The target was an HMA domain-containing protein from an endosymbiont of Galathealinum brachiosum.

Target sequence: MSEQHYFRINGLNDESCVLKIEKALQAKSGVESFEIDFESEMAFIKSELSAEEISRVIDKEGYNAILIPE

Starting nanobody, numbered sequentially along the chain: QVQLVESGGGSVQAGGSLRLSCAASGQTDSIAALGWFRQAPGKEREGVAALGRFTGKTYYADSVKGRFTVSLDNAKNTVYLQMNSLKPEDTALYYCAAGKYSGYDYLDPEEYDYWGQGTQVTVSA

Backbone model:
Amino acid sequence: MSEQHYFRINGLNDESCVLKIEKALQAKSGVESFEIDFESEMAFIKSELSAEEISRVIDKEGYNAILIPE
Amino acid sequence: QVQLVESGGGSVQAGGSLRLSCAASGQTDSIAALGWFRQAPGKEREGVAALGRFTGKTYYADSVKGRFTVSLDNAKNTVYLQMNSLKPEDTALYYCAAGKYSGYDYLDPEEYDYWGQGTQVTVSA
């Protein structure tokens, strides 16, 4: 069942970082949809994956994804 | 699979107003962005206004800022474009679009996965 997760992403130095994270998330099976906001450094991700699996995808690209509790 | 149906187009005189609607159906929970695009004869399709579904942020082409307002009714899965102070150069076929993945350029049509058939807006001098 897909759930919405919110992350703060550290290390977003320019808008090209958003493209890298978008491509990594689009390639990951189980990610249903997402919005990444460069200005607020937030990611809004709907996925069947756990928050830990999602943060690993983002961290592998060289960023630090911190889950925001609801 | 998302279906988009536009309505509300028509003919108005310059200075008039129109409100476009786009009803979304299907797997609408997978939509992250909604946008309005337009194409005039002999021109390329251009982004007009867009909305990030999770952020609530709105984005506008410079040519429509202050005149157009995009909004979303989540309960009805319907996105609107309120067009005020219309000019003849706003004459175009207006398309609704939806995307699953967004964050880079909300007015880039290549960022959108689903498209409506369009509704005509004609503004006479």

All structures and binding effects described here were predicted from modelled interfaces, not measured.

The first trial changed the binder's Tyr106 to Leu in CDR3, where the tyrosine had hydrogen-bonded to and rested against the target's Glu35. The substitution was computed to be neutral. Leucine made no lasting contact, although binder Ser102 now packed against Glu35, so the tyrosine seemed dispensable.

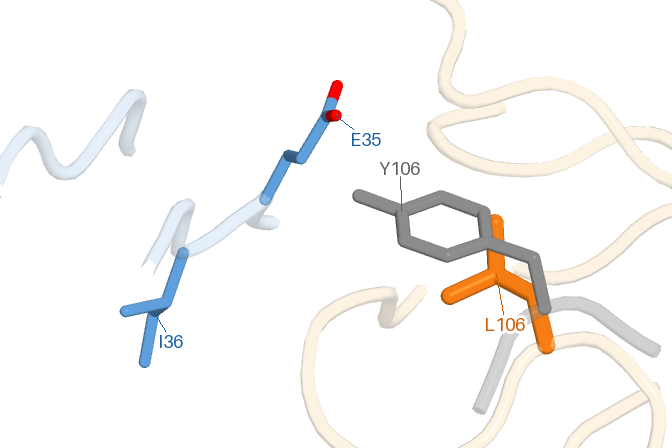
Tyr106 to Leu beside target Glu35 and Ile36, with the old side chain gray, the new one orange and target residues blue. The close-ups each come from a single predicted structure, whose polar contacts are dashed; only those that persist from model to model count as bonds in the text.

Trial 2 combined the binder's Thr55 to Asp in CDR2 with Lys100 to Arg in CDR3. The threonine had hydrogen-bonded to target Glu35 and packed against Glu35, Asp37 and Phe44, while the lysine paired backbone to backbone with target Phe34. The pair was computed to be strongly unfavorable, and no reliable binding pose emerged. An aspartate between two target acids could have been repelled, but its effect was not isolated.

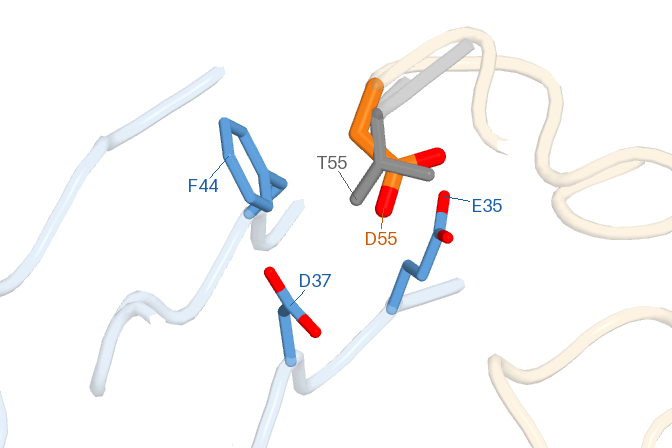
Thr55 to Asp near target Glu35, Asp37 and Phe44, with the variant laid onto the earlier design's pose.

Trial 3 changed the binder's Tyr101 to Leu, removing a CDR3 ring that lay against target Gln26, Ser33 and Phe34. This was computed to be unfavorable and left the pose uncertain. A broad, flat ring probably covered this patch better than a branched side chain.

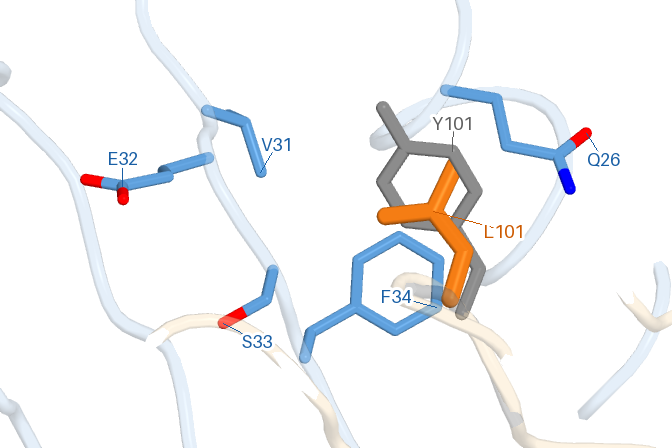
Tyr101 to Leu near target Gln26, Ser33 and Phe34.

In trial 4, the same Tyr101 went to Val, alongside Asp29 to Glu in CDR1, where the aspartate had formed a salt bridge and a backbone hydrogen bond with target Lys46. The result was computed to be strongly unfavorable, again without a dependable pose. Since glutamate kept the charge, loss of the ring was the likelier cause.

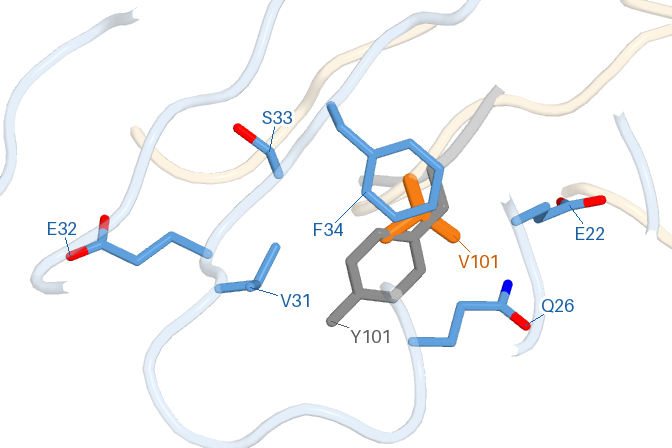
Tyr101 to Val near target Gln26, Ser33 and Phe34.

Trial 5 paired the binder's Thr55 to Val with Tyr101 to Leu, altering the residues that met target Glu35 and Phe34, respectively. Together they were computed to be strongly unfavorable, more so than Leu101 alone, and the binder could not be placed with confidence. Valine has threonine's shape but no hydroxyl, which suggested that the side-chain hydrogen bond to Glu35 mattered.

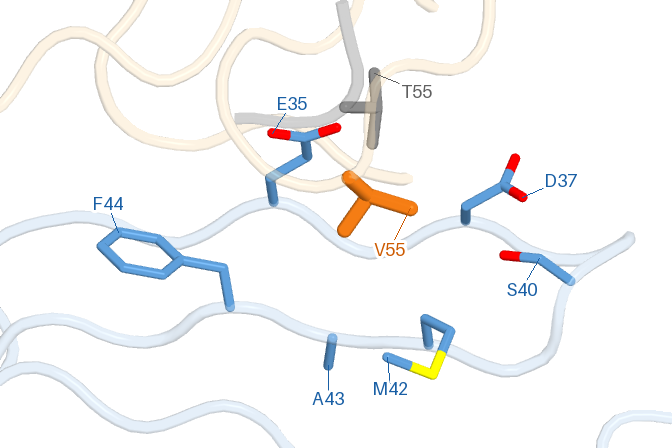
Thr55 to Val near target Glu35, Asp37 and Phe44.

Trial 6 changed the binder's Tyr106 to Arg, at the position that touched target Glu35. Computed to be favorable, this variant became the running best. Arginine formed a salt bridge with Glu35 and a hydrogen bond to the backbone of target Ile36. A long, positive side chain apparently suited this acidic surface better than tyrosine or leucine.

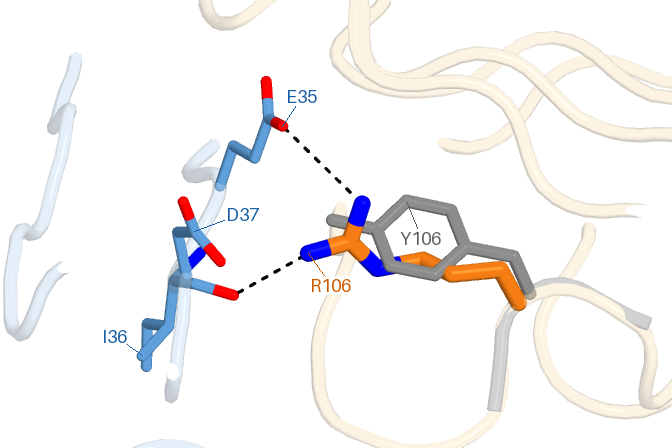
Tyr106 to Arg beside target Glu35, Ile36 and Asp37.

Trial 7 introduced Phe54 to His in CDR2 and Ser102 to Leu in CDR3. The phenylalanine had packed against target Gln4, Glu35 and Phe44, with a backbone hydrogen bond to Glu35. The serine had touched Glu35 and paired with the backbone of target Phe34 and Ile36. The combination was computed to be strongly favorable, and both substitutions entered the running best. His54 added a backbone hydrogen bond to target Tyr6, Leu102 kept the serine's contacts, and binder Tyr59 and Arg106 engaged target Asp37. A more polar ring beside Glu35 or fuller packing by leucine could have helped, but neither was tested alone.

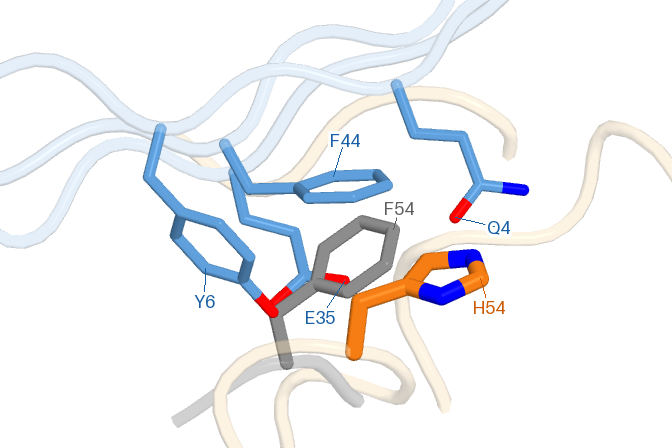
Phe54 to His among target Gln4, Tyr6, Glu35 and Phe44.

Trial 8 made the binder substitutions Ser30 to Asp in CDR1 and Glu111 to Lys in CDR3. The serine had hydrogen-bonded to target Glu32, and the glutamate had no persistent contact, though it lay near target Glu22 in the starting design. This pair was computed to be favorable and was carried forward. Asp30 formed a salt bridge with target Lys46 despite sitting close to Glu32, while Lys111 only grazed Glu22. Better charge matching at either site might have explained the gain.

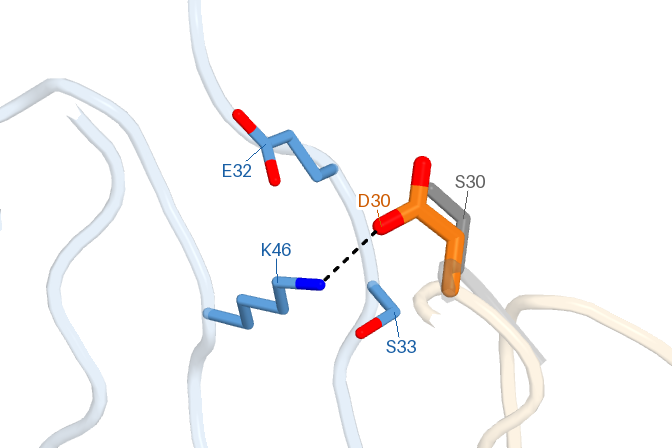
Ser30 to Asp near target Glu32, Ser33 and Lys46.

Trial 9 changed Ala32 to Asn in CDR1 and Lys57 to Thr in CDR2, which had packed against target Glu35 and Asp37, respectively. The variant was computed to be strongly unfavorable. Asn32 hydrogen-bonded to target Ser33 and pressed against Phe34, Glu35 and Phe44, while Thr57 still touched Asp37. Binder Thr55, Tyr59 and Tyr104 each lost packing. Crowding at position 32 and the loss of a positive charge near Asp37 were both plausible causes.

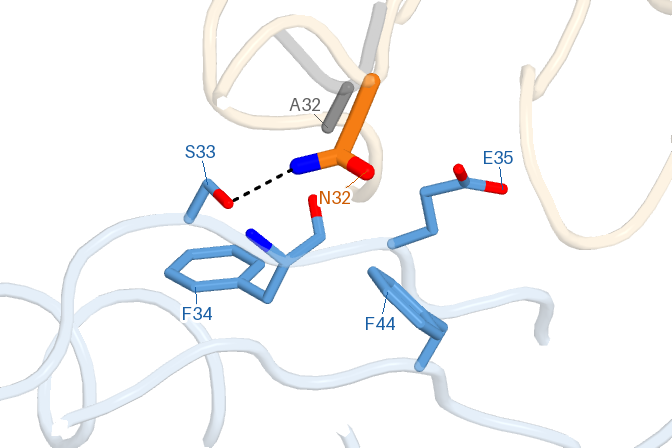
Ala32 to Asn against target Ser33, Phe34, Glu35 and Phe44.

Trial 10 combined Lys100 to Leu with Tyr104 to Asn in CDR3. The lysine had bonded to target Phe34 through its backbone, and the tyrosine had covered target Glu15, Val18 and Phe38. The substitutions were computed to be unfavorable. Leu100 kept the backbone bond and touched target Ser33. Asn104 still met Val18 and hydrogen-bonded to Glu15 and Glu22 but no longer reached Phe38, so polar contacts may have been a poor exchange for the ring.

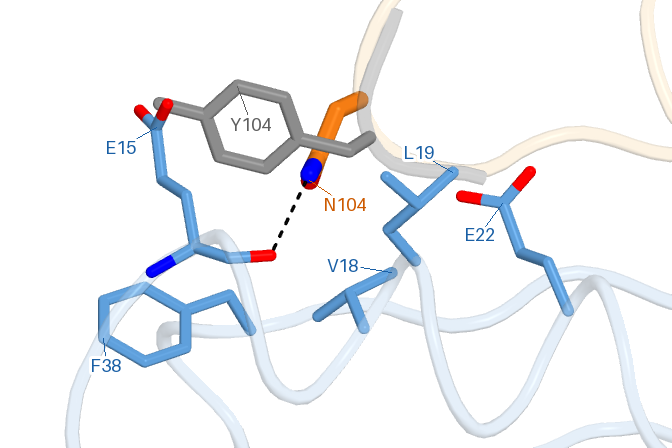
Tyr104 to Asn near target Glu15, Val18, Glu22 and Phe38.

Trial 11 took the binder's Lys100 to Arg and Gly103 to Asn. Lys100 had its backbone bond to target Phe34, and the glycine had only brushed target Val18, Glu22 and Ile36. This too was computed to be unfavorable. Arg100 preserved that bond and Asn103 hydrogen-bonded to target Gln26, but binder Leu102 lost its pairing with Ile36. A side chain at position 103 may have distorted the loop.

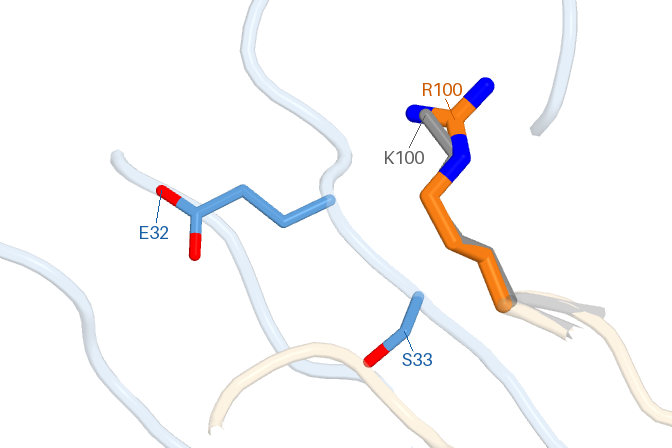
Lys100 to Arg near target Glu32 and Ser33.

Trial 12 changed only the binder's Ala32 to Leu, where the methyl group had rested on target Glu35. That single substitution was computed to be strongly unfavorable. Leucine touched more of the target, spanning Ser33, Phe34, Glu35 and Phe44, yet binder His54 lost its bond to Tyr6 and its side-chain hold on Glu35. As with asparagine, the extra bulk seemed to displace neighboring contacts.

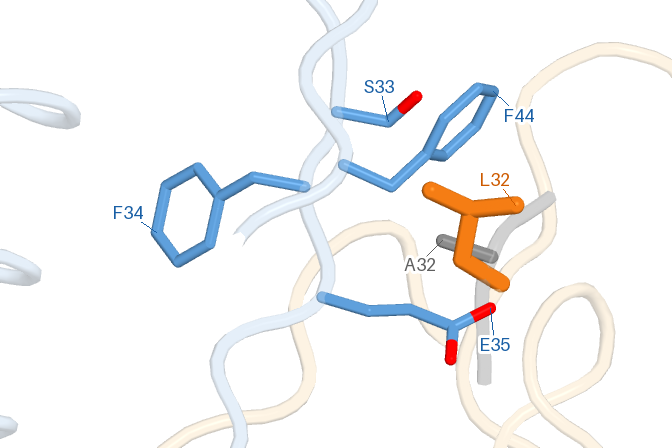
Ala32 to Leu against target Ser33, Phe34, Glu35 and Phe44.

Trial 13 paired the binder's His54 to Arg with Tyr101 to Phe. The histidine had contacted target Tyr6, Glu35 and Phe44, and the tyrosine Gln26, Ser33 and Phe34. Their joint effect was computed to be neutral, leaving the running best unchanged. Arg54 still engaged the histidine's partners, while Phe101 kept the tyrosine's packing and added target Glu32. At position 101, the ring appeared to matter more than the hydroxyl.

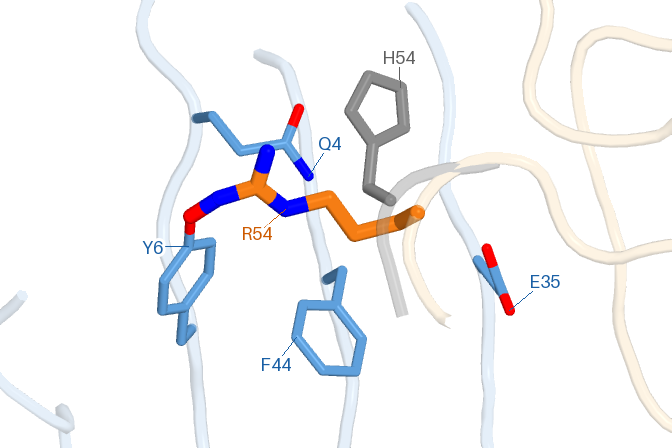
His54 to Arg among target Gln4, Tyr6, Glu35 and Phe44.

In trial 14, Arg53 went to Lys in CDR2 and Gly103 to Tyr in CDR3. The arginine had bonded to target Glu35 through its backbone, and the glycine had lain lightly against Val18, Glu22 and Ile36. The outcome was computed to be strongly unfavorable. Lys53 retained its bond and Tyr103 packed against target Glu22 and Gln26, but binder Leu102 again lost its pairing with Ile36, and Arg106 its salt bridge to Asp37. The repeated loss at Ile36 suggested that the loop needed glycine's small size or flexibility.

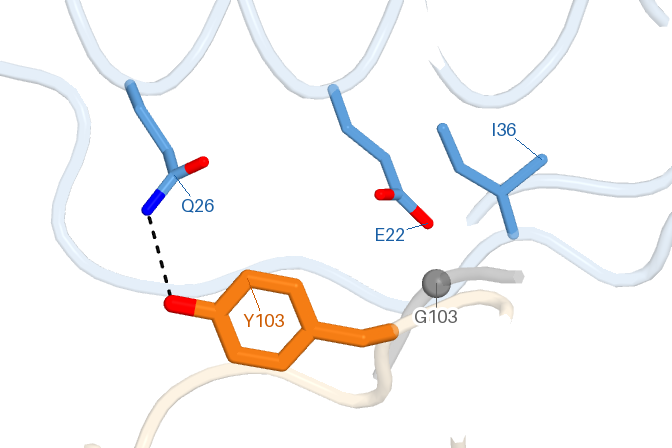
Gly103 to Tyr near target Glu22, Gln26 and Ile36.

Trial 15 changed the binder's Arg106 to Met. By then the arginine formed salt bridges with target Asp37 and Glu39 and lay against Phe38. The substitution was computed to be strongly unfavorable. Methionine found no stable contact, and although binder Lys57 took over the salt bridges, His54 and Asp29 lost contacts. Length without charge was apparently not enough.

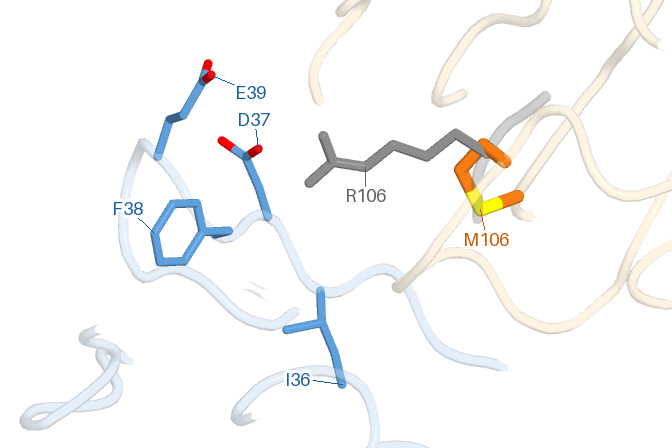
Arg106 to Met near target Asp37, Phe38 and Glu39.

Trial 16 restored two starting residues, with Leu102 to Ser and Arg106 to Tyr. The leucine had packed against target Glu35 and paired with Phe34 and Ile36, and the arginine had bridged Asp37 and Glu39. Reverting both was computed to be strongly unfavorable. Ser102 kept only the backbone pairing, and Tyr106 returned to hydrogen-bonding with Glu35. The lost charge probably contributed, but leucine's share could not be separated.

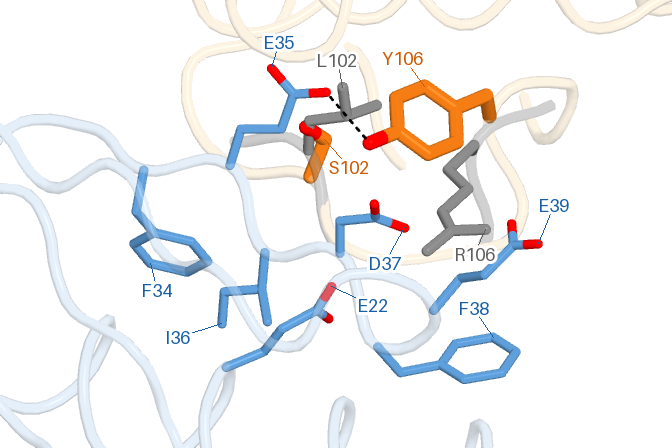
Leu102 to Ser and Arg106 to Tyr along target residues Phe34 to Glu39.

Trial 17 changed the binder's His54 to Ile, removing a ring that hydrogen-bonded to target Glu35 and packed against Phe44. The effect was computed to be neutral, and histidine stayed. Isoleucine packed against both residues and kept the backbone bond to Glu35, though not the one to Tyr6. Histidine's polarity therefore seemed inessential.

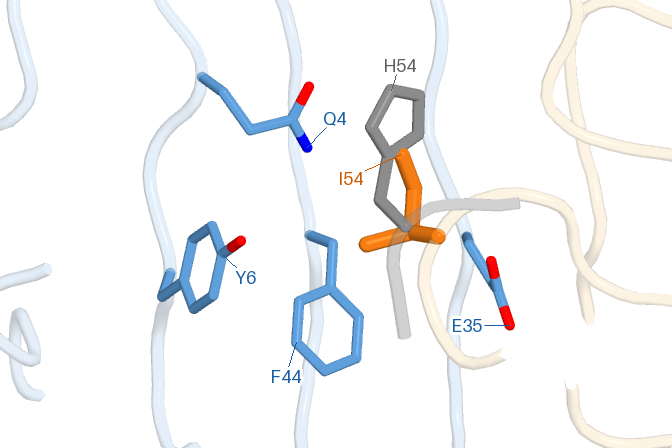
His54 to Ile among target Gln4, Tyr6, Glu35 and Phe44.

Trial 18 combined the binder's Tyr104 to Ser with Arg106 to Phe. The tyrosine had covered target Glu15, Val18 and Phe38, and the arginine had bridged Asp37 and Glu39. The pair was computed to be unfavorable. Ser104 hydrogen-bonded to target Glu22, while Phe106 made only glancing contact with Glu35 and Ile36. Lost packing and lost charge could both have contributed, though the contacts did not explain why the penalty was milder than for Met106 alone.

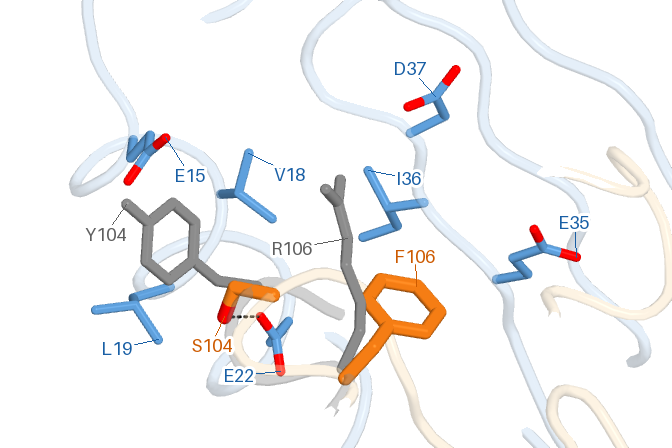
Tyr104 to Ser and Arg106 to Phe near target Glu15, Val18, Glu22, Glu35 and Asp37.

Trial 19 changed the binder's Asp29 to Glu and Lys100 to Ser, whose backbones had bonded to target Lys46 and Phe34, respectively. These substitutions were computed to be neutral and were not kept. Both bonds survived, and Ser100 also touched target Ser33, consistent with positions that worked mainly through their backbones.

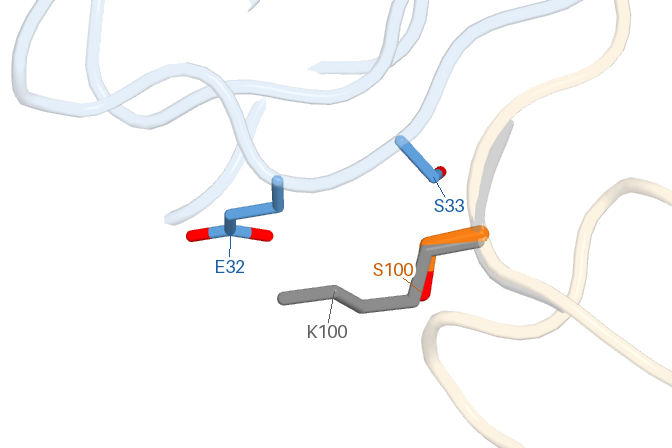
Lys100 to Ser near target Glu32 and Ser33.

The best design overall came from trial 8 and carried Ser30 to Asp, Phe54 to His, Ser102 to Leu, Tyr106 to Arg and Glu111 to Lys. Its interface was predicted with confidence, and it was computed to be far more favorable than the start.

Final sequence: QVQLVESGGGSVQAGGSLRLSCAASGQTDDIAALGWFRQAPGKEREGVAALGRHTGKTYYADSVKGRFTVSLDNAKNTVYLQMNSLKPEDTALYYCAAGKYLGYDRLDPEKYDYWGQGTQVTVSA

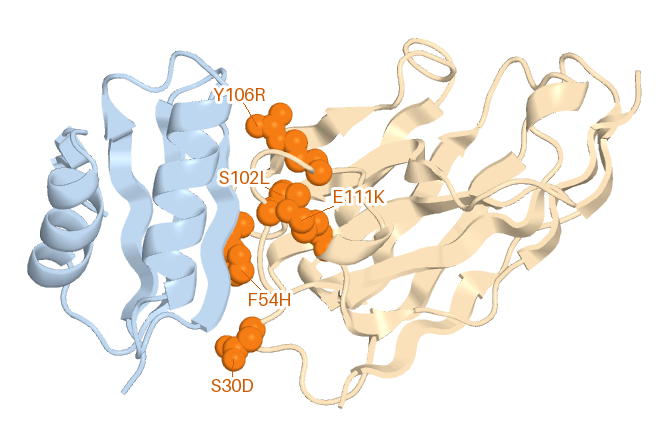
The whole final complex, with the target pale blue, the binder pale orange and the side chains that differ from the start as orange spheres.

The predictions favored a binder built around the target strand from Phe34 to Asp37. Binder positions 100 and 102 paired with its backbone, while CDR2 residues 53 to 55 gripped Glu35, preferably with threonine's hydroxyl at 55. Arginine at 106, facing target Asp37 and Glu39, was the best-supported single gain. Aromatic rings were favored at 101, over target Gln26, Ser33 and Phe34, and less certainly at 104, over Glu15, Val18 and Phe38. Leu102, Asp30 near target Lys46, and Lys111 near target Glu22 belonged to favorable pairs, without individual credit. Position 54 accepted varied large side chains against target Phe44, and positions 29 and 100 tolerated some change.

The predictions disfavored enlarging the binder's Ala32, removing the charge at 106 or the ring at 101 and, on evidence from paired substitutions, replacing Gly103 or Thr55. Added contacts did not pay when they came at the expense of the backbone pairing or the hold on target Glu35.